# Mutating an antibody against a Terasakiella CULT domain-containing protein

The target is a CULT domain-containing protein from Terasakiella: MPLDAQKDLSDKDELLLGKEKLFCASCGHWVTTNELKVSIKEAHDHTVFNPAGIVFNIGCFRDAPGCWATGTPSSDFSWFSGYHWRMALCEGCGKHMGWLFTGGEPFPAFYGLILKYLSETSNNDTKS

The starting antibody Fv, with its heavy (HC) and light (LC) chains each numbered sequentially: VH: EVQLVESGGGLVQPGGSLRLSCAASGFTFSLHKMNWVRQAPGKGLEWVGFIRTKILGDTTEYSTSVKGRFTISRDNSKNTLYLQMNSLRAEDTAVYYCARESAAHSLDFWGQGTLVTVSS VL: DIQMTQSPSSLSASVGDRVTITCRASSSIDVVHWYQQKPGKAPKLLIYDTLVLQSGVPSRFSGSGSGTDYTLTISSLQPEDFATYYCQQYTPYSSTFGQGTKLEIK

Modelled complex:
């Protein structure tokens, strides 16, 4: 759409900003939005490894309203110095989506979400 | 700056109804879970309920003490949270606070509260 | 619903004292949040996720715990710390506060 896209977006309808929404790829639950992207350690995207050598490509978000954090805070093997982490699960289906990080700088809390588990389309929208 | 301002408190008879409002500013209201918490005079804090974001269906949860009598709603276009209280009882007498829920699920900003008195 | 029981219900202490307030959950939980409330004022978030200080909270406050047992510690009590303290647990479907601990000047 080549026209005045800024004016159309100023009518503000969160459903009309579909490309800004990020869903659980497994169940279609709304997890977060691209509006909430944040840079941590000078990047949004990070490639990280857990102690078992599993590679994760994560994106950082100020919040993930469709996730629920679980477990006790731990600083063990934290990829982000100064932060504790807890697992973040999809509130819709319980899939492990990433981690909530708390207690560091510059953001008191942020989510590191596994990018391959996020989708720009809802599962309900993809039936055709 | 984040601000939350409750209004609508007052004196009401048992069995009556009252609607509280909470005007929000200084943050993106539609992206936050919102809570009501009350405090009876001289007593502790009691969680009343919360409402999720609109894309999560504006779904609500309530404490057992108010479920079926109270309804939480929100109007994102007015940045306003509501509490509809029906079938009021003397034990509902309290200061009612609205509170914003953070990304870590803490209540990180609170309004000043509005007093509801249920008395004949 | 998970009950949160604070201990003690009230406490008298002097400026400079080390104070410990406990919060016990009726079943295992992941974290608690702690709030401070002064008379006539709204509660204020003090500590979240058990151990993380909210911005502007002095370092004399600390939190710890896991499972069912959680503590708030004030390492050297100051005059402005006399208040009522509440712990809170939450789930995706509910939240409960402890009954409160009133901290008074001795």
């Amino acid at each position: 759409m080549p026209l005045d896209a800024q004016k159309d977006l100023s009518d503000k309808d969160e459903l009309l900003l579909g490309k800004e929404k990020l869903f659980c790829a497994s169940c279609g639950h709304w997890v977060t939005t691209n509006e909430l992207k944040v840079s941590i350690k000078e990047a949004h995207d990070h490639t990280v490894f857990n102690p078992a050598g599993i590679v994760f490509n994560i994106g950082c978000f100020r919040d993930a309203p469709g996730c629920w954090a679980t477990g006790t805070p731990s600083s063990d093997f934290s990829w982000f110095s100064g932060y504790h982490w807890r697992m973040a699960l999809c509130e819709g289906c319980g899939k492990h989506m990433g981690w909530l990080f708390t207690g560091g700088e510059p953001f008191p809390a942020f989510y590191g979400l596994i990018l391959k588990y996020l989708s720009e389309t809802s599962n309900n929208d993809t039936k055709s | 700056e984040v601000q939350l301002v409750e209004s609508g408190g007052g004196l009401v008879q048992p069995g009556g109804s009252l609607r509280l409002s909470c005007a929000a500013s200084g943050f993106t209201f539609s992206l936050h879970k919102m809570n009501w918490v009350r405090q009876a005079p001289g007593k502790g804090l009691e969680w009343v309920g919360f409402i999720r974001t609109k894309i999560l269906g504006d779904t609500t949860e309530y404490s057992t003490s108010v479920k079926g009598r109270f309804t939480i709603s929100r109007d994102n276009s007015k940045n306003t949270l509501y509490l509809q209280m029906n079938s009021l009882r003397a034990e509902d007498t309290a200061v009612y606070y609205c509170a914003r829920e953070s990304a870590a699920h803490s209540l990180d900003f609170w309004g000043q509260g509005t007093l509801v008195t249920v008395s004949s | 619903d998970i009950q949160m029981t604070q201990s003690p219900s009230s406490l008298s202490a002097s400026v400079g004292d080390r104070v410990t307030i406990t919060c016990r959950a009726s079943s295992s939980i992941d974290v608690v949040h702690w709030y401070q409330q002064k008379p006539g004022k709204a509660p204020k978030l003090l500590i979240y996720d058990t151990l993380v200080l909210q911005s502007g909270v002095p370092s004399r406050f600390s939190g710890s715990g896991s499972g069912t047992d959680y503590t708030l510690t004030i390492s050297s009590l100051q005059p402005e710390d006399f208040a009522t303290y509440y712990c809170q647990q939450y789930t995706p479907y509910s939240s409960t506060f402890g009954q409160g601990t009133k901290l008074e000047i001795k």

Every structure and outcome here is a prediction, with no experimental measurement behind it.

## CDR-L3 and the heavy-chain loops

Q: What does LC Y90M do to the strength of the complex?

A: It is predicted to strengthen it, and this mutant becomes the reference, the design that later mutants are built on and compared with. The tyrosine in CDR-L3 rests against target W68 and hydrogen-bonds to target R86. Methionine keeps only the W68 contact, so its flexible, nonpolar side chain may suit the tryptophan well enough to outweigh the lost bond.

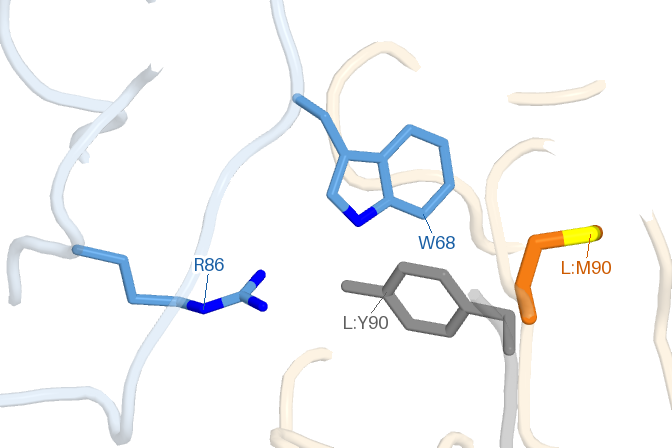
LC Y90M beside target W68 and R86, with the old side chain in gray, the new one in orange and target residues in blue. Only one of the repeated predictions is pictured each time, with dashes for its possible hydrogen bonds; the text counts only contacts that most of the models share.

Q: What would you expect from LC P92K?

A: Expect roughly unchanged binding, so the reference stays. Like the proline it replaces in CDR-L3, lysine lies against target W68. It also reaches target E91, but the opposite charges form no modelled salt bridge, which may be why the extra contact adds little.

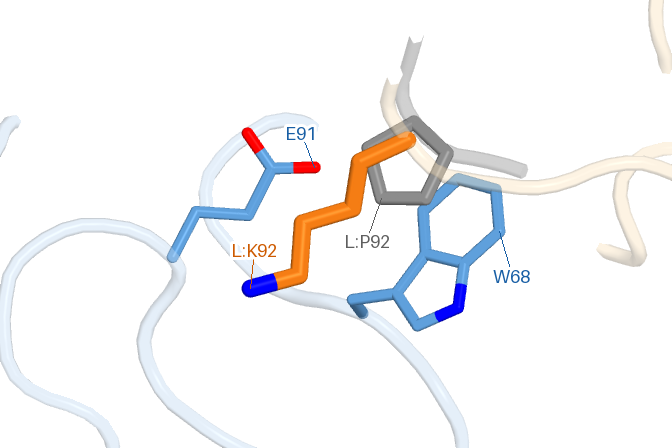
LC P92K beside target W68 and E91.

Q: Does binding get worse or better with HC I55L, HC A103V and LC P92Y together?

A: Far worse, the prediction says, and all three are dropped. In CDR-H2, leucine at HC 55 keeps target W30 and P65 but loses T33. In CDR-H3, valine preserves alanine's contact with target D63 and its backbone hydrogen bond to target Y111. Tyrosine at LC 92 holds target W68 and adds E91. These modest changes do not explain so large a decline.

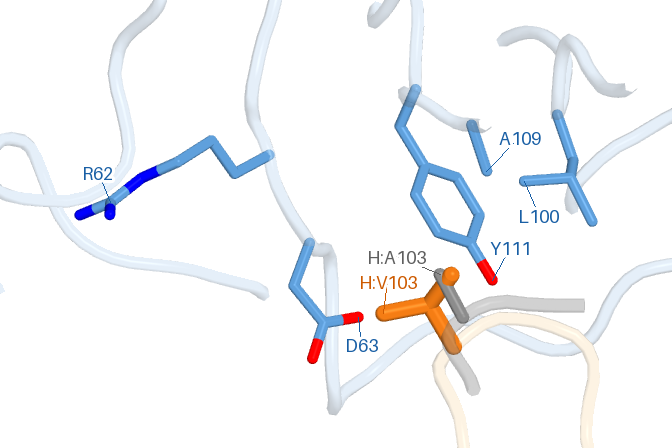
HC A103V among target R62, D63, L100, A109 and Y111.

Q: Is the mutant with HC L56M, LC L51F and LC M90Y better, worse or the same as the reference?

A: Worse in predicted binding, so it is set aside. Each position keeps its target partners: P65 for HC 56 in CDR-H2, P73 and H84 for LC 51 in CDR-L2, and W68 for LC 90. Elsewhere, HC H105 loses target W68, while LC D30 gains a salt bridge to target R86 and LC D49 picks up target P73 and T102. Restoring the tyrosine plausibly contributes, given the first mutant, but the other mutations may share the blame.

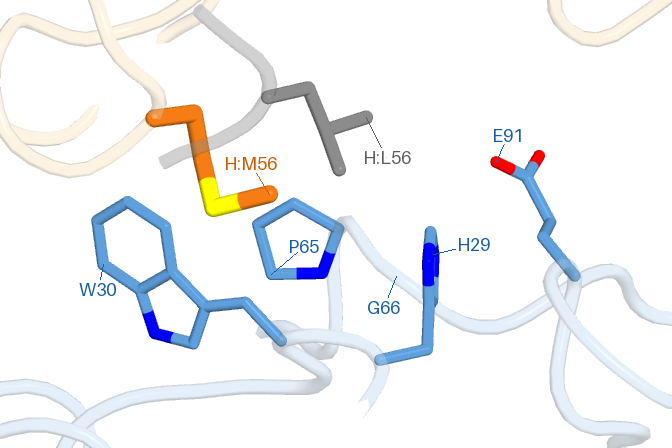
HC L56M near target H29, W30, P65, G66 and E91.

## CDR-H1 and the surface around target R86

Q: Verdict on HC L31N?

A: Predicted neutral, and leucine stays. This CDR-H1 residue leans on L36 in a target helix, whereas asparagine only grazes target E35, L36 and D63. HC I55 also gains a contact with target T32. Either the leucine pairing is worth little here or the new contact offsets its loss.

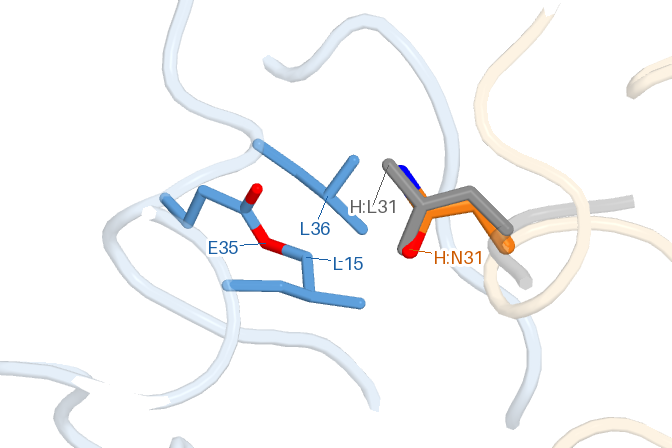
HC L31N near target L15, E35 and L36.

Q: What do HC H105V, LC D49M and LC P92V do to the strength of the complex?

A: They are predicted to weaken it greatly, and none is kept. In the reference, HC H105 in CDR-H3 and LC P92 both touch target W68, while LC D49 in CDR-L2 forms a salt bridge with target R86. The mutant cannot be placed reliably on the target, so its contacts are unknown. Removing the charge that pairs with R86 is one plausible cause.

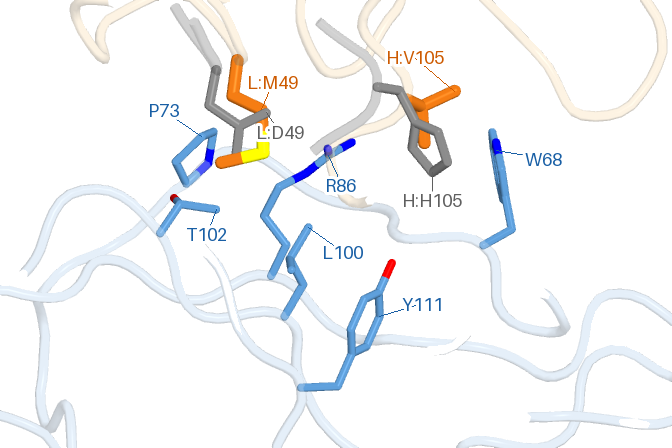
LC D49M and HC H105V with target W68, P73, R86, L100, T102 and Y111.

Q: What would you expect if LC Y48K were applied to the binder?

A: Expect weaker binding, so tyrosine stays. This framework residue lies against target T102 and hydrogen-bonds to the backbone of target P108. Lysine merely brushes P108. The likely cost is the loss of both a flat packing surface and a well-placed hydroxyl, a reminder that framework residues can be part of an interface.

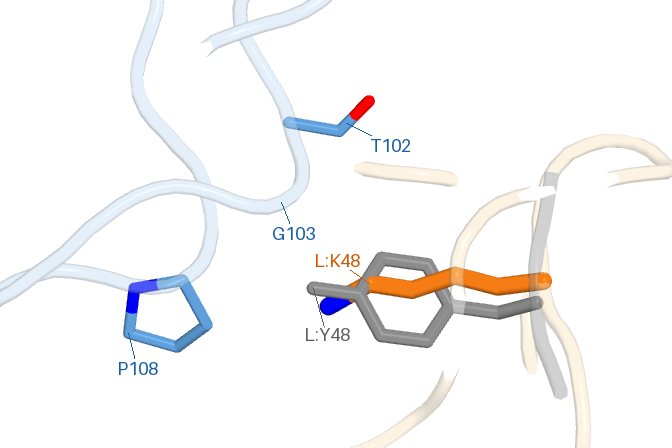
LC Y48K beside target T102, G103 and P108.

Q: Does binding get worse or better with LC D49F?

A: Far worse, as computed, and the reference stands. Aspartate pairs its negative charge with target R86. Phenylalanine touches target P73, R86, L100 and T102, but the salt bridge is gone and the antibody shifts on the target. Broader nonpolar contact apparently cannot replace the charge pair, and the ring's bulk may add to the problem. This also fits the earlier decline of the mutant carrying LC D49M.

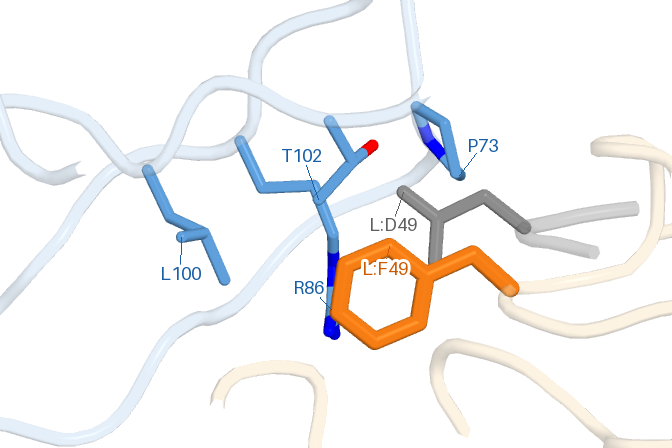
LC D49F among target P73, R86, L100 and T102.

Q: Is HC L31F better, worse or the same as the reference?

A: About the same in predicted binding, so it is not adopted. Phenylalanine keeps leucine's contact with target L36 and adds E35. With both a small polar residue and an aromatic one tolerated, HC 31 seems undemanding in this reference.

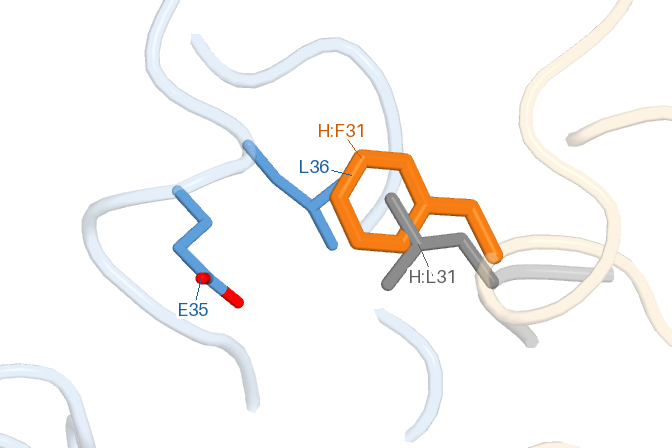
HC L31F beside target E35 and L36.

## CDR-H2, CDR-L1 and CDR-L2

Q: Verdict on HC T53S, HC L56D and LC D30Y?

A: Neutral by prediction, leaving the reference unchanged. In CDR-H2, HC 53 skims target P65 with either side chain. Aspartate at HC 56 trades target P65 for a hydrogen bond to target H29, and sits near the like charge of target E91.

In CDR-L1, tyrosine at LC 30 still touches target G71 but loses aspartate's packing on T70 and its hydrogen bonds to T70 and the G71 backbone. Meanwhile, HC I55 gains target V31 and T32, and HC H105 bonds to the backbone of target A69. The gains and losses may cancel.

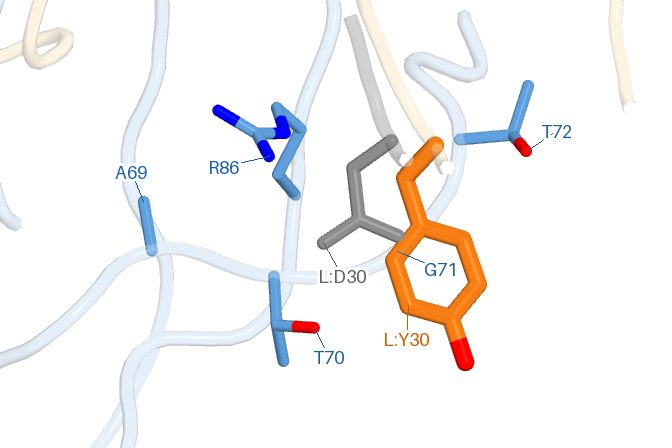
LC D30Y near target A69, T70, G71, T72 and R86.

Q: What do HC I55A, HC L56E and LC V52I do to the strength of the complex?

A: They are predicted to strengthen it, and all three join LC Y90M in the new reference. Alanine at HC 55 keeps target W30 while giving up T33 and P65. Glutamate at HC 56 leaves target P65 to lie against H29 and W30 and hydrogen-bond to H29, despite the negative charge of target E91 nearby. In CDR-L2, where valine hardly reaches target T102 and G103, the larger isoleucine settles against both and against target H84.

HC L31 also gains target W30 and T33, and HC K33 bonds to the backbone of target P65. Trimming HC 55 may let its neighbors move closer, though no single mutation can be credited.

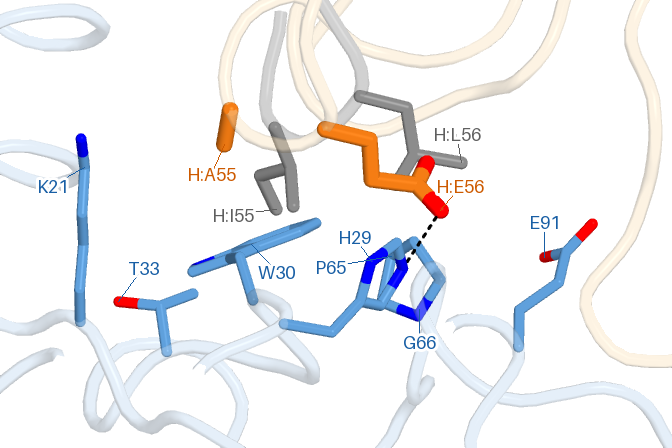
HC L56E and HC I55A with target residues including H29, W30, T33, P65 and E91.

## CDR-H1 and CDR-L3

Q: What would you expect from HC L31F, HC K33R and LC M90I together?

A: Expect weaker binding, so none is carried forward. Phenylalanine at HC 31 keeps target T33 and L36 but loses W30. Also in CDR-H1, arginine preserves lysine's salt bridge to target E91 without its bond to the P65 backbone. Isoleucine at LC 90 still meets target W68.

LC Y48 regains a bond to the backbone of target P108, but HC E56 loses its hold on target H29 and W30. Disruption around W30 is a reasonable explanation, although the mutations' effects cannot be separated.

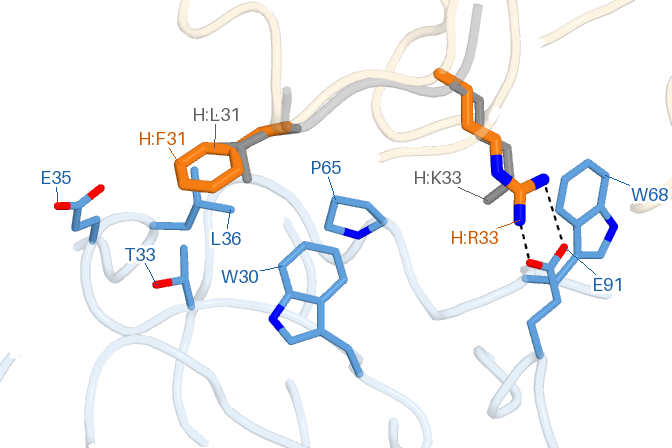
HC L31F and HC K33R with target residues including W30, T33, L36, P65 and E91.

Q: Does binding get worse or better with HC L31W?

A: Worse, according to the prediction, and leucine is retained. Leucine now spans target W30, T33 and L36, whereas the bulky tryptophan meets target E35 and L36. Asparagine and phenylalanine are tolerated in the earlier reference, where leucine touches only L36, so this position may become more selective once it has W30 and T33 to lose.

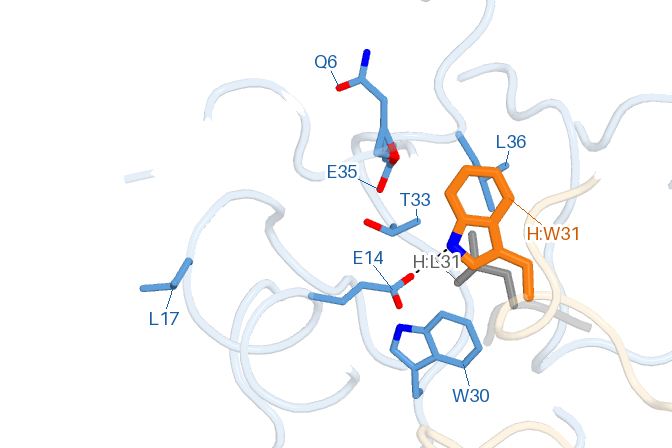
HC L31W with target residues including W30, T33, E35 and L36.

Q: Is LC T91M better, worse or the same as the reference?

A: About the same, as modelled, so threonine stays. Either side chain at this CDR-L3 position makes only glancing contact with target W68. Its neighbors LC M90 and LC P92 do the packing, which probably leaves the extra length little to do.

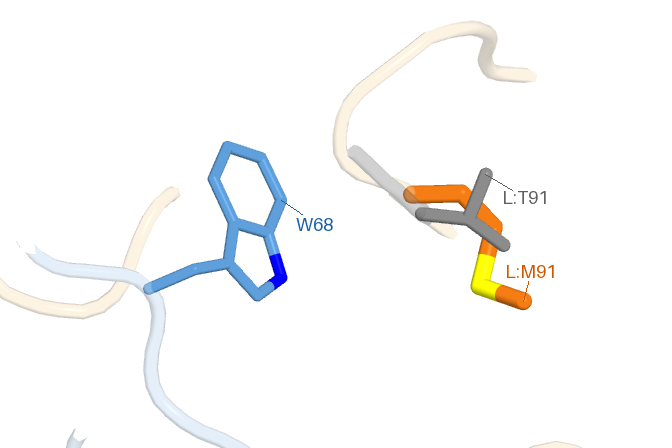
LC T91M beside target W68.

## The whole interface

The best design carries HC I55A, HC L56E, LC V52I and LC Y90M. It is predicted to bind better than the starting antibody, and its interface is modelled with confidence.

Its sequence: VH: EVQLVESGGGLVQPGGSLRLSCAASGFTFSLHKMNWVRQAPGKGLEWVGFIRTKAEGDTTEYSTSVKGRFTISRDNSKNTLYLQMNSLRAEDTAVYYCARESAAHSLDFWGQGTLVTVSS VL: DIQMTQSPSSLSASVGDRVTITCRASSSIDVVHWYQQKPGKAPKLLIYDTLILQSGVPSRFSGSGSGTDYTLTISSLQPEDFATYYCQQMTPYSSTFGQGTKLEIK

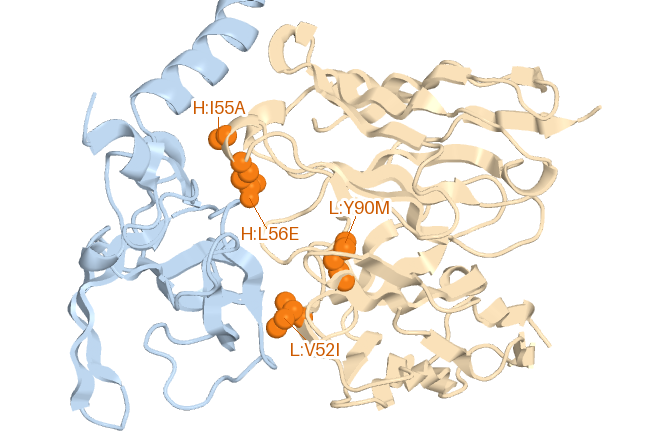
The whole final complex, with the target in pale blue, the binder in pale orange and side chains that differ from the start as orange spheres.

On the light chain, the predictions favor aspartate at LC 49 to pair with target R86, tyrosine at LC 48 against target T102, and flexible, nonpolar methionine over tyrosine at LC 90 against target W68. Single mutations support each choice. HC H105 and LC P92 complete the packing on W68, though LC 92 also accepts lysine.

Around target H29 and W30, the predictions favor a small residue at HC 55 and a hydrogen-bonding glutamate at HC 56, together with isoleucine at LC 52 over by target H84 and T102. These are supported only as a set. In that setting, a medium-sized aliphatic leucine suits HC 31, and lysine at HC 33 reaches both target E91 and the P65 backbone.

The predictions argue against a hydrophobic replacement for LC D49, lysine at LC 48, and tryptophan at HC 31 once leucine there reaches target W30. Above all, they favor keeping the charge pair with target R86 over simply touching more of the target.